Target, a protein-tyrosine-phosphatase from Ruminococcus: MIIDFHSHFLPCIDDGSKSAEMSLEMLKKMKGQNVDTVVATPHFYADENRIDDFLSNRENAYNSIKNEINNIGINVKLGAEVTYFQGISKADEIKKLTTEDTSILLLEFPFDKWDNSIIEEVDYLINKRKFTVLLAHLDRYISISENKKYIKKLVKMPLVVQINAGSILDSKRKKKTYSLIKKCDKIVLGSDCHNLTSRKPNLLDCRNLLSDDLGEKVISNIDIFSEEFLFNGGK

Starting design, an 80-residue minibinder: MEERIEELHERLDEIDERIHLRRNRKGELYLYFEYRGSELKIYLIDDNKLKIIIESNKSATEESYKDIKKIIREAIKFLK

The site is made mostly of target loops. It includes an acidic pair (D47 and E48) near Y45, a stretch from P110 to K113 containing the aromatic F111, and the basic residues K18, R140, R173 and R199. The binder faces it with its first helix, two strands and the adjoining loops.

All structures and outcomes here are computed, and statements about binding are predictions that no experiment has checked. Each variant is compared with the parent sequence, the best design up to that point.

## Variant 1: E17Q, Y30K, G37H

With E17Q, Y30K and G37H, the predicted effect is negative. In the parent, binder E17 forms salt bridges with target R140 and R173, Y30 hydrogen-bonds to target E48, and the G37 backbone bonds to target D112. Glutamine gives up the charge that suits those arginines, but the variant cannot be placed reliably and no single mutation can be blamed.

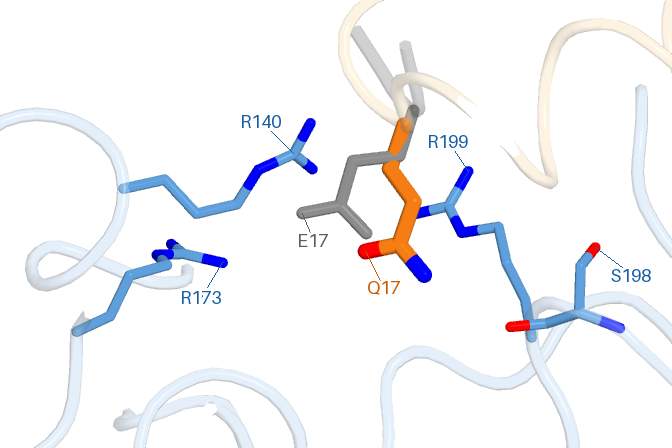
E17Q near target R140, R173 and R199, with the old side chain in gray, the new one in orange and target residues in blue. Here and below, any dashes link polar atoms that lie close in one sampled model; some don't hold up in repeat predictions, and the text doesn't count them.

## Variant 2: Y30W

Y30W alone is expected to give a weaker binder. The tyrosine, on the binder's second strand, lies against target E48 and hydrogen-bonds to it. Tryptophan is bulkier and has no hydroxyl, so it probably cannot reproduce that fit, although its own pose is too uncertain to tell.

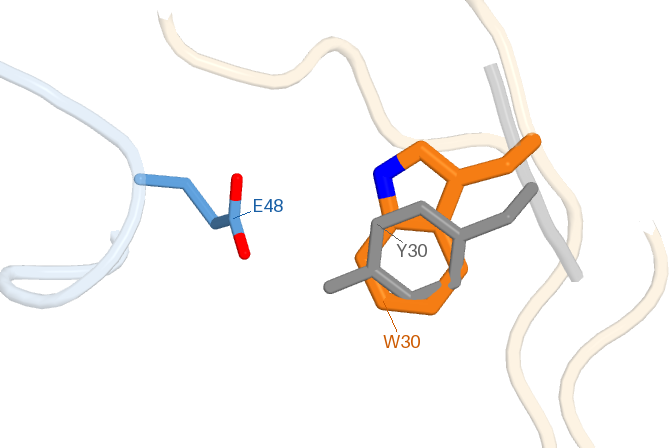
Y30W beside target E48.

## Variant 3: E14R, R18K, Y30V

The predicted effect of E14R, R18K and Y30V is negative. Binder E14 only grazes target S198, while R18 rests on target F111. No dependable pose emerges. Valine is too short to replace the reach of Y30 toward target E48, which may matter, but the other mutations could also contribute.

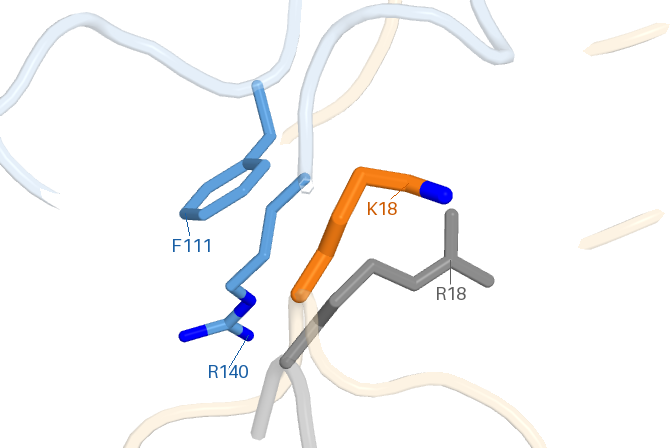
R18K with target F111 and R140.

## Variant 4: E34Q

E34Q is expected to make a much stronger binder and is carried forward. The glutamate on the second strand packs against target P110 and F111 and hydrogen-bonds to the F111 backbone. Glutamine keeps that bond and adds one to target D112, while binder Y35 gains packing on F111. A neutral amide that can donate hydrogen bonds likely suits this partly nonpolar, partly acidic loop better than a carboxylate.

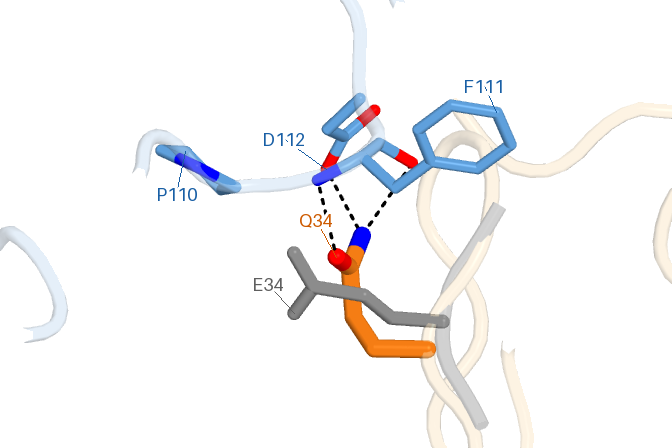
E34Q with target P110, F111 and D112.

## Variant 5: D13T, R25L, Y35M

Combining D13T, R25L and Y35M has a negative predicted effect. Binder T13 loses the aspartate's hydrogen bond to target S198 and salt bridge to R199. L25 still leans on target E48 but drops the bond to the A46 backbone, and M35 hardly reaches F111, where tyrosine packed on F111 and I144. Binder L21 and Q34 also lose hydrogen bonds, suggesting a broadly loosened interface.

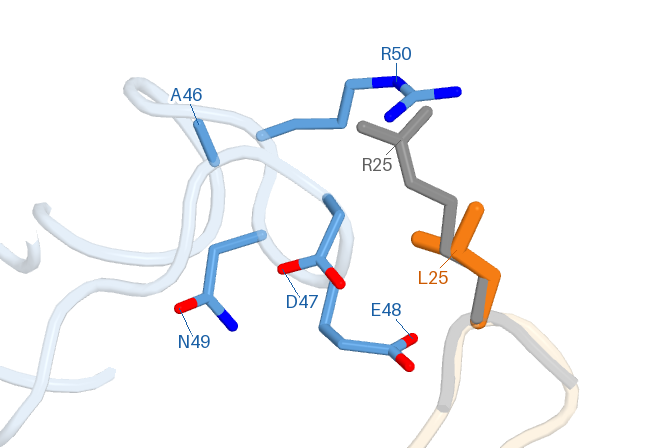
R25L beside the target segment from A46 to R50.

## Variant 6: H20R, R25K

H20R with R25K has a positive predicted effect, and this variant becomes the parent sequence. On the first strand, histidine hydrogen-bonds to target D15; the longer arginine instead bonds to target Y45 and forms a salt bridge with E108, despite lying near the like-charged R140. Binder K25 keeps its packing on target E48, losing the bond to A46 but also the close approach to positive R50. The new salt bridge is a plausible source of the gain, though neither mutation is tested alone.

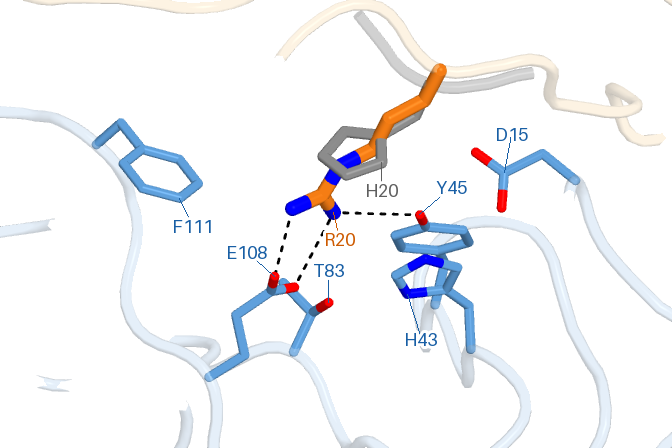
H20R with target D15, H43, Y45 and E108.

## Variant 7: L44M, S59K

The variant carrying L44M and S59K is expected to be a weaker binder. Neither position holds a steady contact with the target before or after. Elsewhere, binder D13 loses its hold on target S198 and R199, and R36 ends up near the like-charged target K113. Any effect seems indirect.

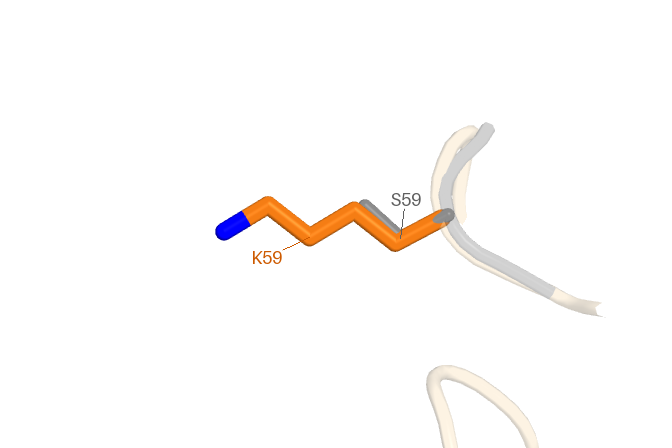
S59K, with the old binder laid onto the new pose and no target residue close enough to draw.

## Variant 8: I19T

For I19T, the predicted effect is negative. This binder loop residue makes no lasting target contact as either isoleucine or threonine. Binder Q34 loses its bond to the target F111 backbone, while E17 and R18 gain contacts. The isoleucine may support the binder's own shape, but the contacts leave the cause open.

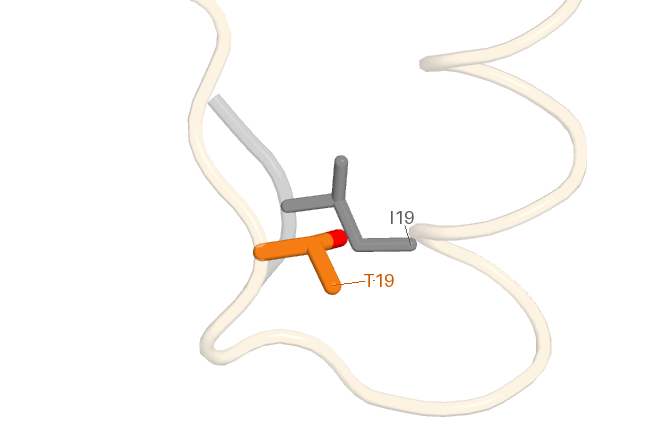
I19T, with no target residue near enough to be shown.

## Variant 9: Y35Q

Y35Q is expected to yield a weaker binder. The tyrosine on the second strand packs against target I144, whereas glutamine only brushes F111. Binder E17 also trades its salt bridge with target R199 for one with R140. In this parent, the lost nonpolar contact apparently goes uncompensated.

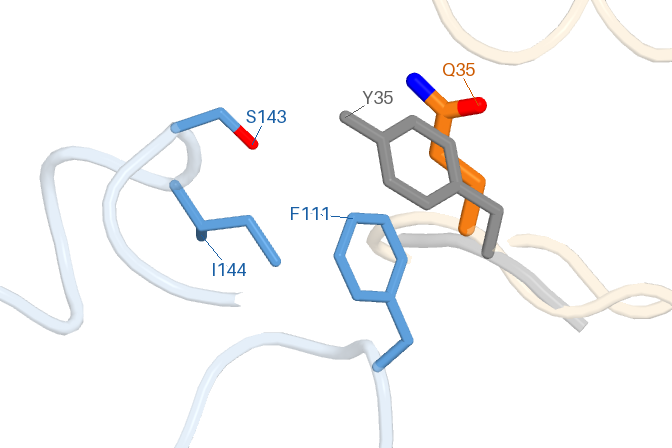
Y35Q with target F111, S143 and I144.

## Variant 10: E10D, R36V

Together, E10D and R36V are expected to give a stronger binder, and both are kept. On the first helix, E10 scarcely meets target K18, while the shorter aspartate forms a salt bridge with it. Binder V36 gives up the arginine's salt bridge to target E146, retains the backbone bond to F111 and the packing on I144, and adds packing on K113. Removing a positive charge near that lysine may help, but the two contributions cannot be separated.

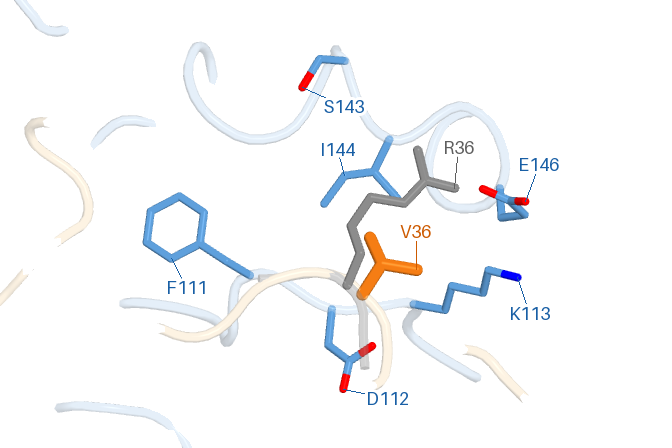
R36V with target F111, K113, I144 and E146.

## Variant 11: E6K, R22K

The predicted effect of E6K and R22K is neutral, so the parent stays. Binder position 6 packs against target K18 with either charge. K22 preserves the arginine's packing on target Y45 and its salt bridge to E48, though not the one to D47, and binder H9 gains a hydrogen bond to K18. Lysine seems an adequate substitute beside the acidic pair.

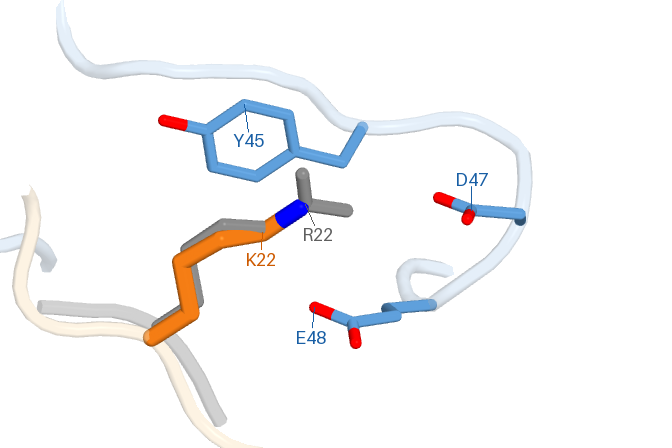
R22K with target Y45, D47 and E48.

## Variant 12: E6R, R23K

E6R with R23K is expected to bind about as well as the parent, and is not kept. Binder R6 only skims target D14 and K18, where glutamate packed on K18. Position 23 stays positive and at the fringe of target E48. The contact at position 6 appears to matter little.

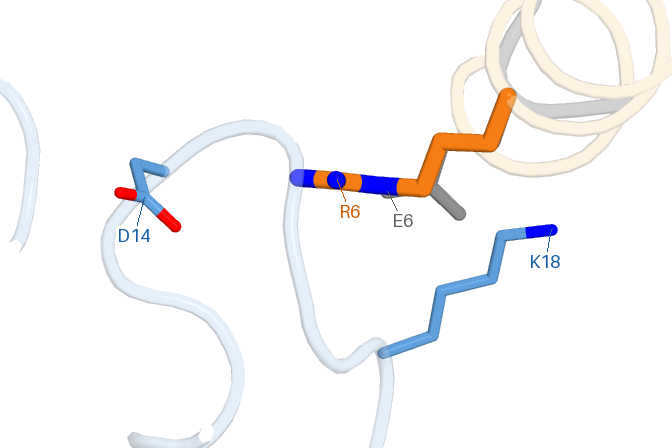
E6R near target D14 and K18.

## Variant 13: R23E, Y30F

R23E plus Y30F has a strongly negative predicted effect. Without the hydroxyl, binder F30 loses the hydrogen bond to target E48 and most of the packing. E23 remains marginal to the interface but puts a negative charge near that same glutamate. Either change could undermine the grip on E48.

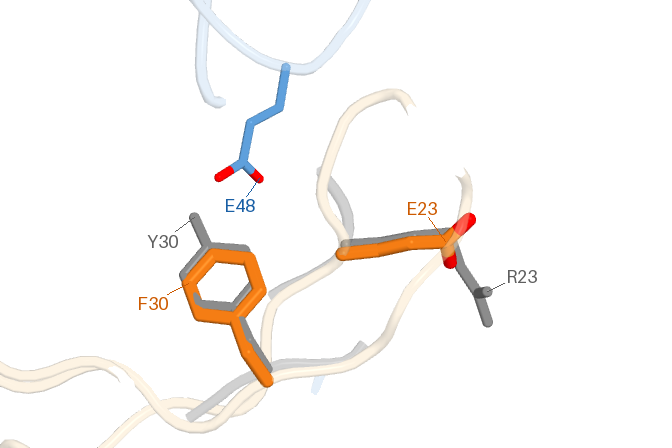
Y30F and R23E around target E48.

## Variant 14: D10N, R22L

With D10N and R22L, the design is expected to be a far weaker binder. Both remove a charge used in the parent: binder D10 pairs with target K18, and R22 with target D47 and E48. The variant has no trustworthy pose, so the loss of these salt bridges is an inferred explanation.

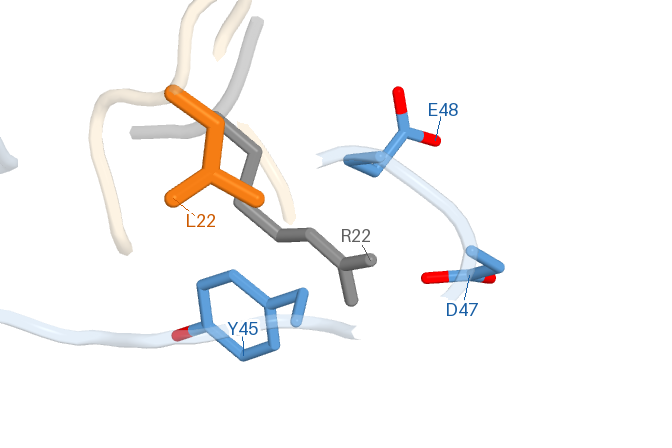
R22L with target Y45, D47 and E48.

## Variant 15: L21Y, R23Y

The predicted effect is sharply negative for L21Y and R23Y. Binder L21 hydrogen-bonds through its backbone to target D15, whereas Y21 merely packs against it, perhaps because the larger ring shifts the strand. Y23 is as peripheral to target E48 as the arginine was, but lacks its complementary charge.

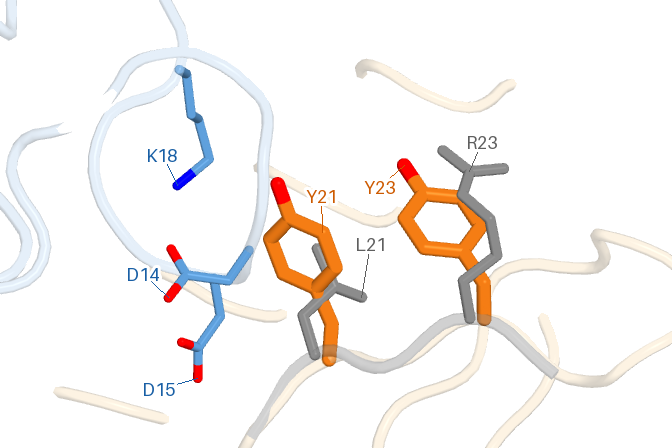
L21Y and R23Y, with target D14, D15 and K18.

## Variant 16: R22Q, K25E

R22Q and K25E are expected to produce a much weaker binder. In the parent, R22 bridges to target D47 and E48, and K25 lies against E48. The variant cannot be positioned with confidence. Neutralizing one positive charge and reversing the other probably leaves this face poorly matched to the acidic loop.

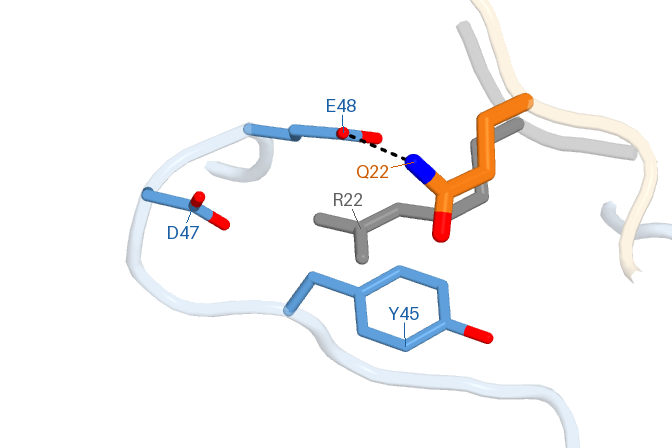
R22Q beside target Y45, D47 and E48.

## Variant 17: Q34W

Q34W has a large negative predicted effect. Tryptophan packs on target D112 and hydrogen-bonds to it, but the glutamine's bond to the F111 backbone is gone. So is the more distant bond between binder L21 and target D15, which suggests that the bulky ring displaces the binder.

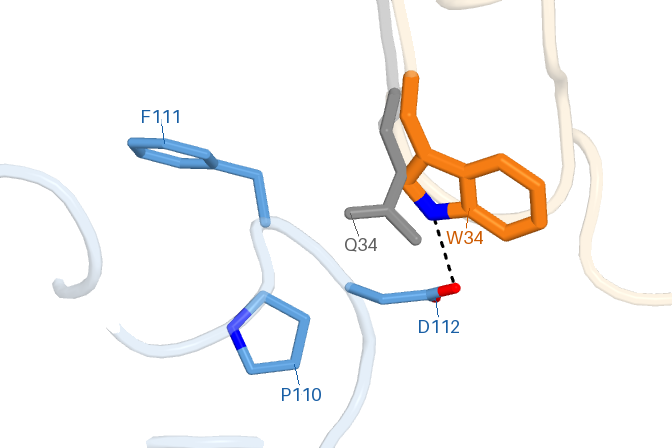
Q34W with target P110, F111 and D112.

## Variant 18: D13Q, Y35Q, E62K

The combination of D13Q, Y35Q and E62K is expected to be a stronger binder and is adopted. Binder Q13 still packs on target R199 and now hydrogen-bonds to it instead of S198. Q35 packs on target F111 in place of the tyrosine's contact with I144, and position 62, on the second helix, has no steady target contact either way. Binder R18 and Q34 also gain packing on F111, while V36 loses its backbone bond there. Y35Q alone was unfavorable in an earlier parent, so its value may depend on context, or the other mutations may outweigh it.

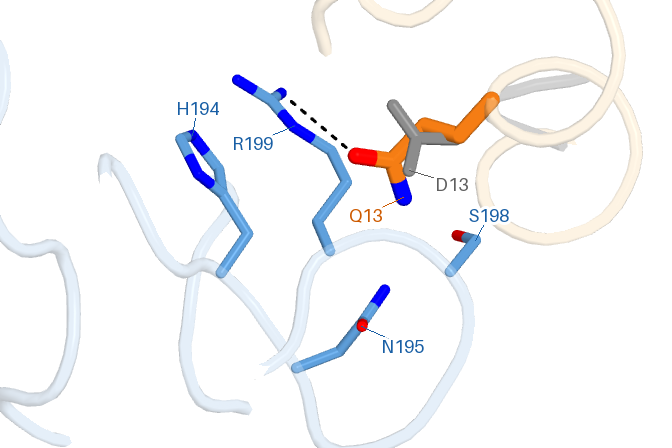
D13Q with target H194, N195, S198 and R199.

## Final design

The best design carries E10D, D13Q, H20R, R25K, E34Q, Y35Q, R36V and E62K. It has a confidently modelled interface and is expected to be a much stronger binder than the starting design.

Final sequence: MEERIEELHDRLQEIDERIRLRRNKKGELYLYFQQVGSELKIYLIDDNKLKIIIESNKSATKESYKDIKKIIREAIKFLK

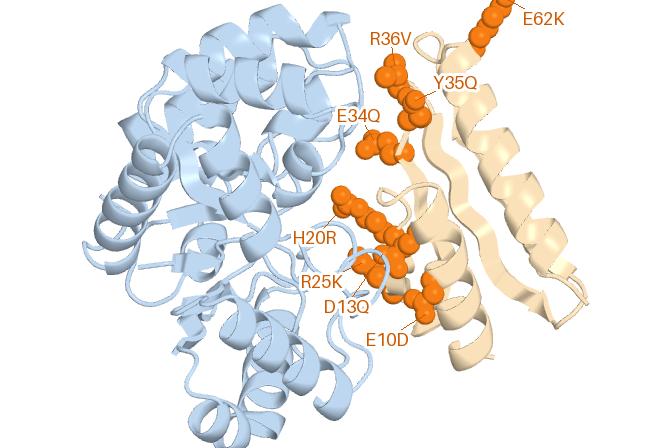
The whole final complex, with the target in pale blue, the binder in pale orange and side chains that differ from the start as orange spheres.

## What the target wants

The clearest preferences come from single mutations. The predictions favor glutamine at binder position 34, bonding to the target F111 backbone, over either glutamate or tryptophan. They also favor keeping Y30 against target E48, since every variant that replaces it fares worse, and keeping I19 despite its lack of steady target contact.

Evidence from combined mutations points to charge matching. The predictions favor arginine or lysine at binder position 22 and positive residues at 23 and 25, facing the target's D47 and E48, along with R20 reaching target E108. Acidic D10 and E17 suit target K18 and the R140/R173 pair, respectively. The best design also places Q13 on target R199, R18 and Q35 on F111, and a compact V36 against K113 and I144. Position 6 tolerates either charge.

The predictions argue against acidic residues near target E48, neutral replacements for binder D10, E17 or R22, and large aromatics at positions 21 and 34, where they accompany the loss of backbone hydrogen bonds.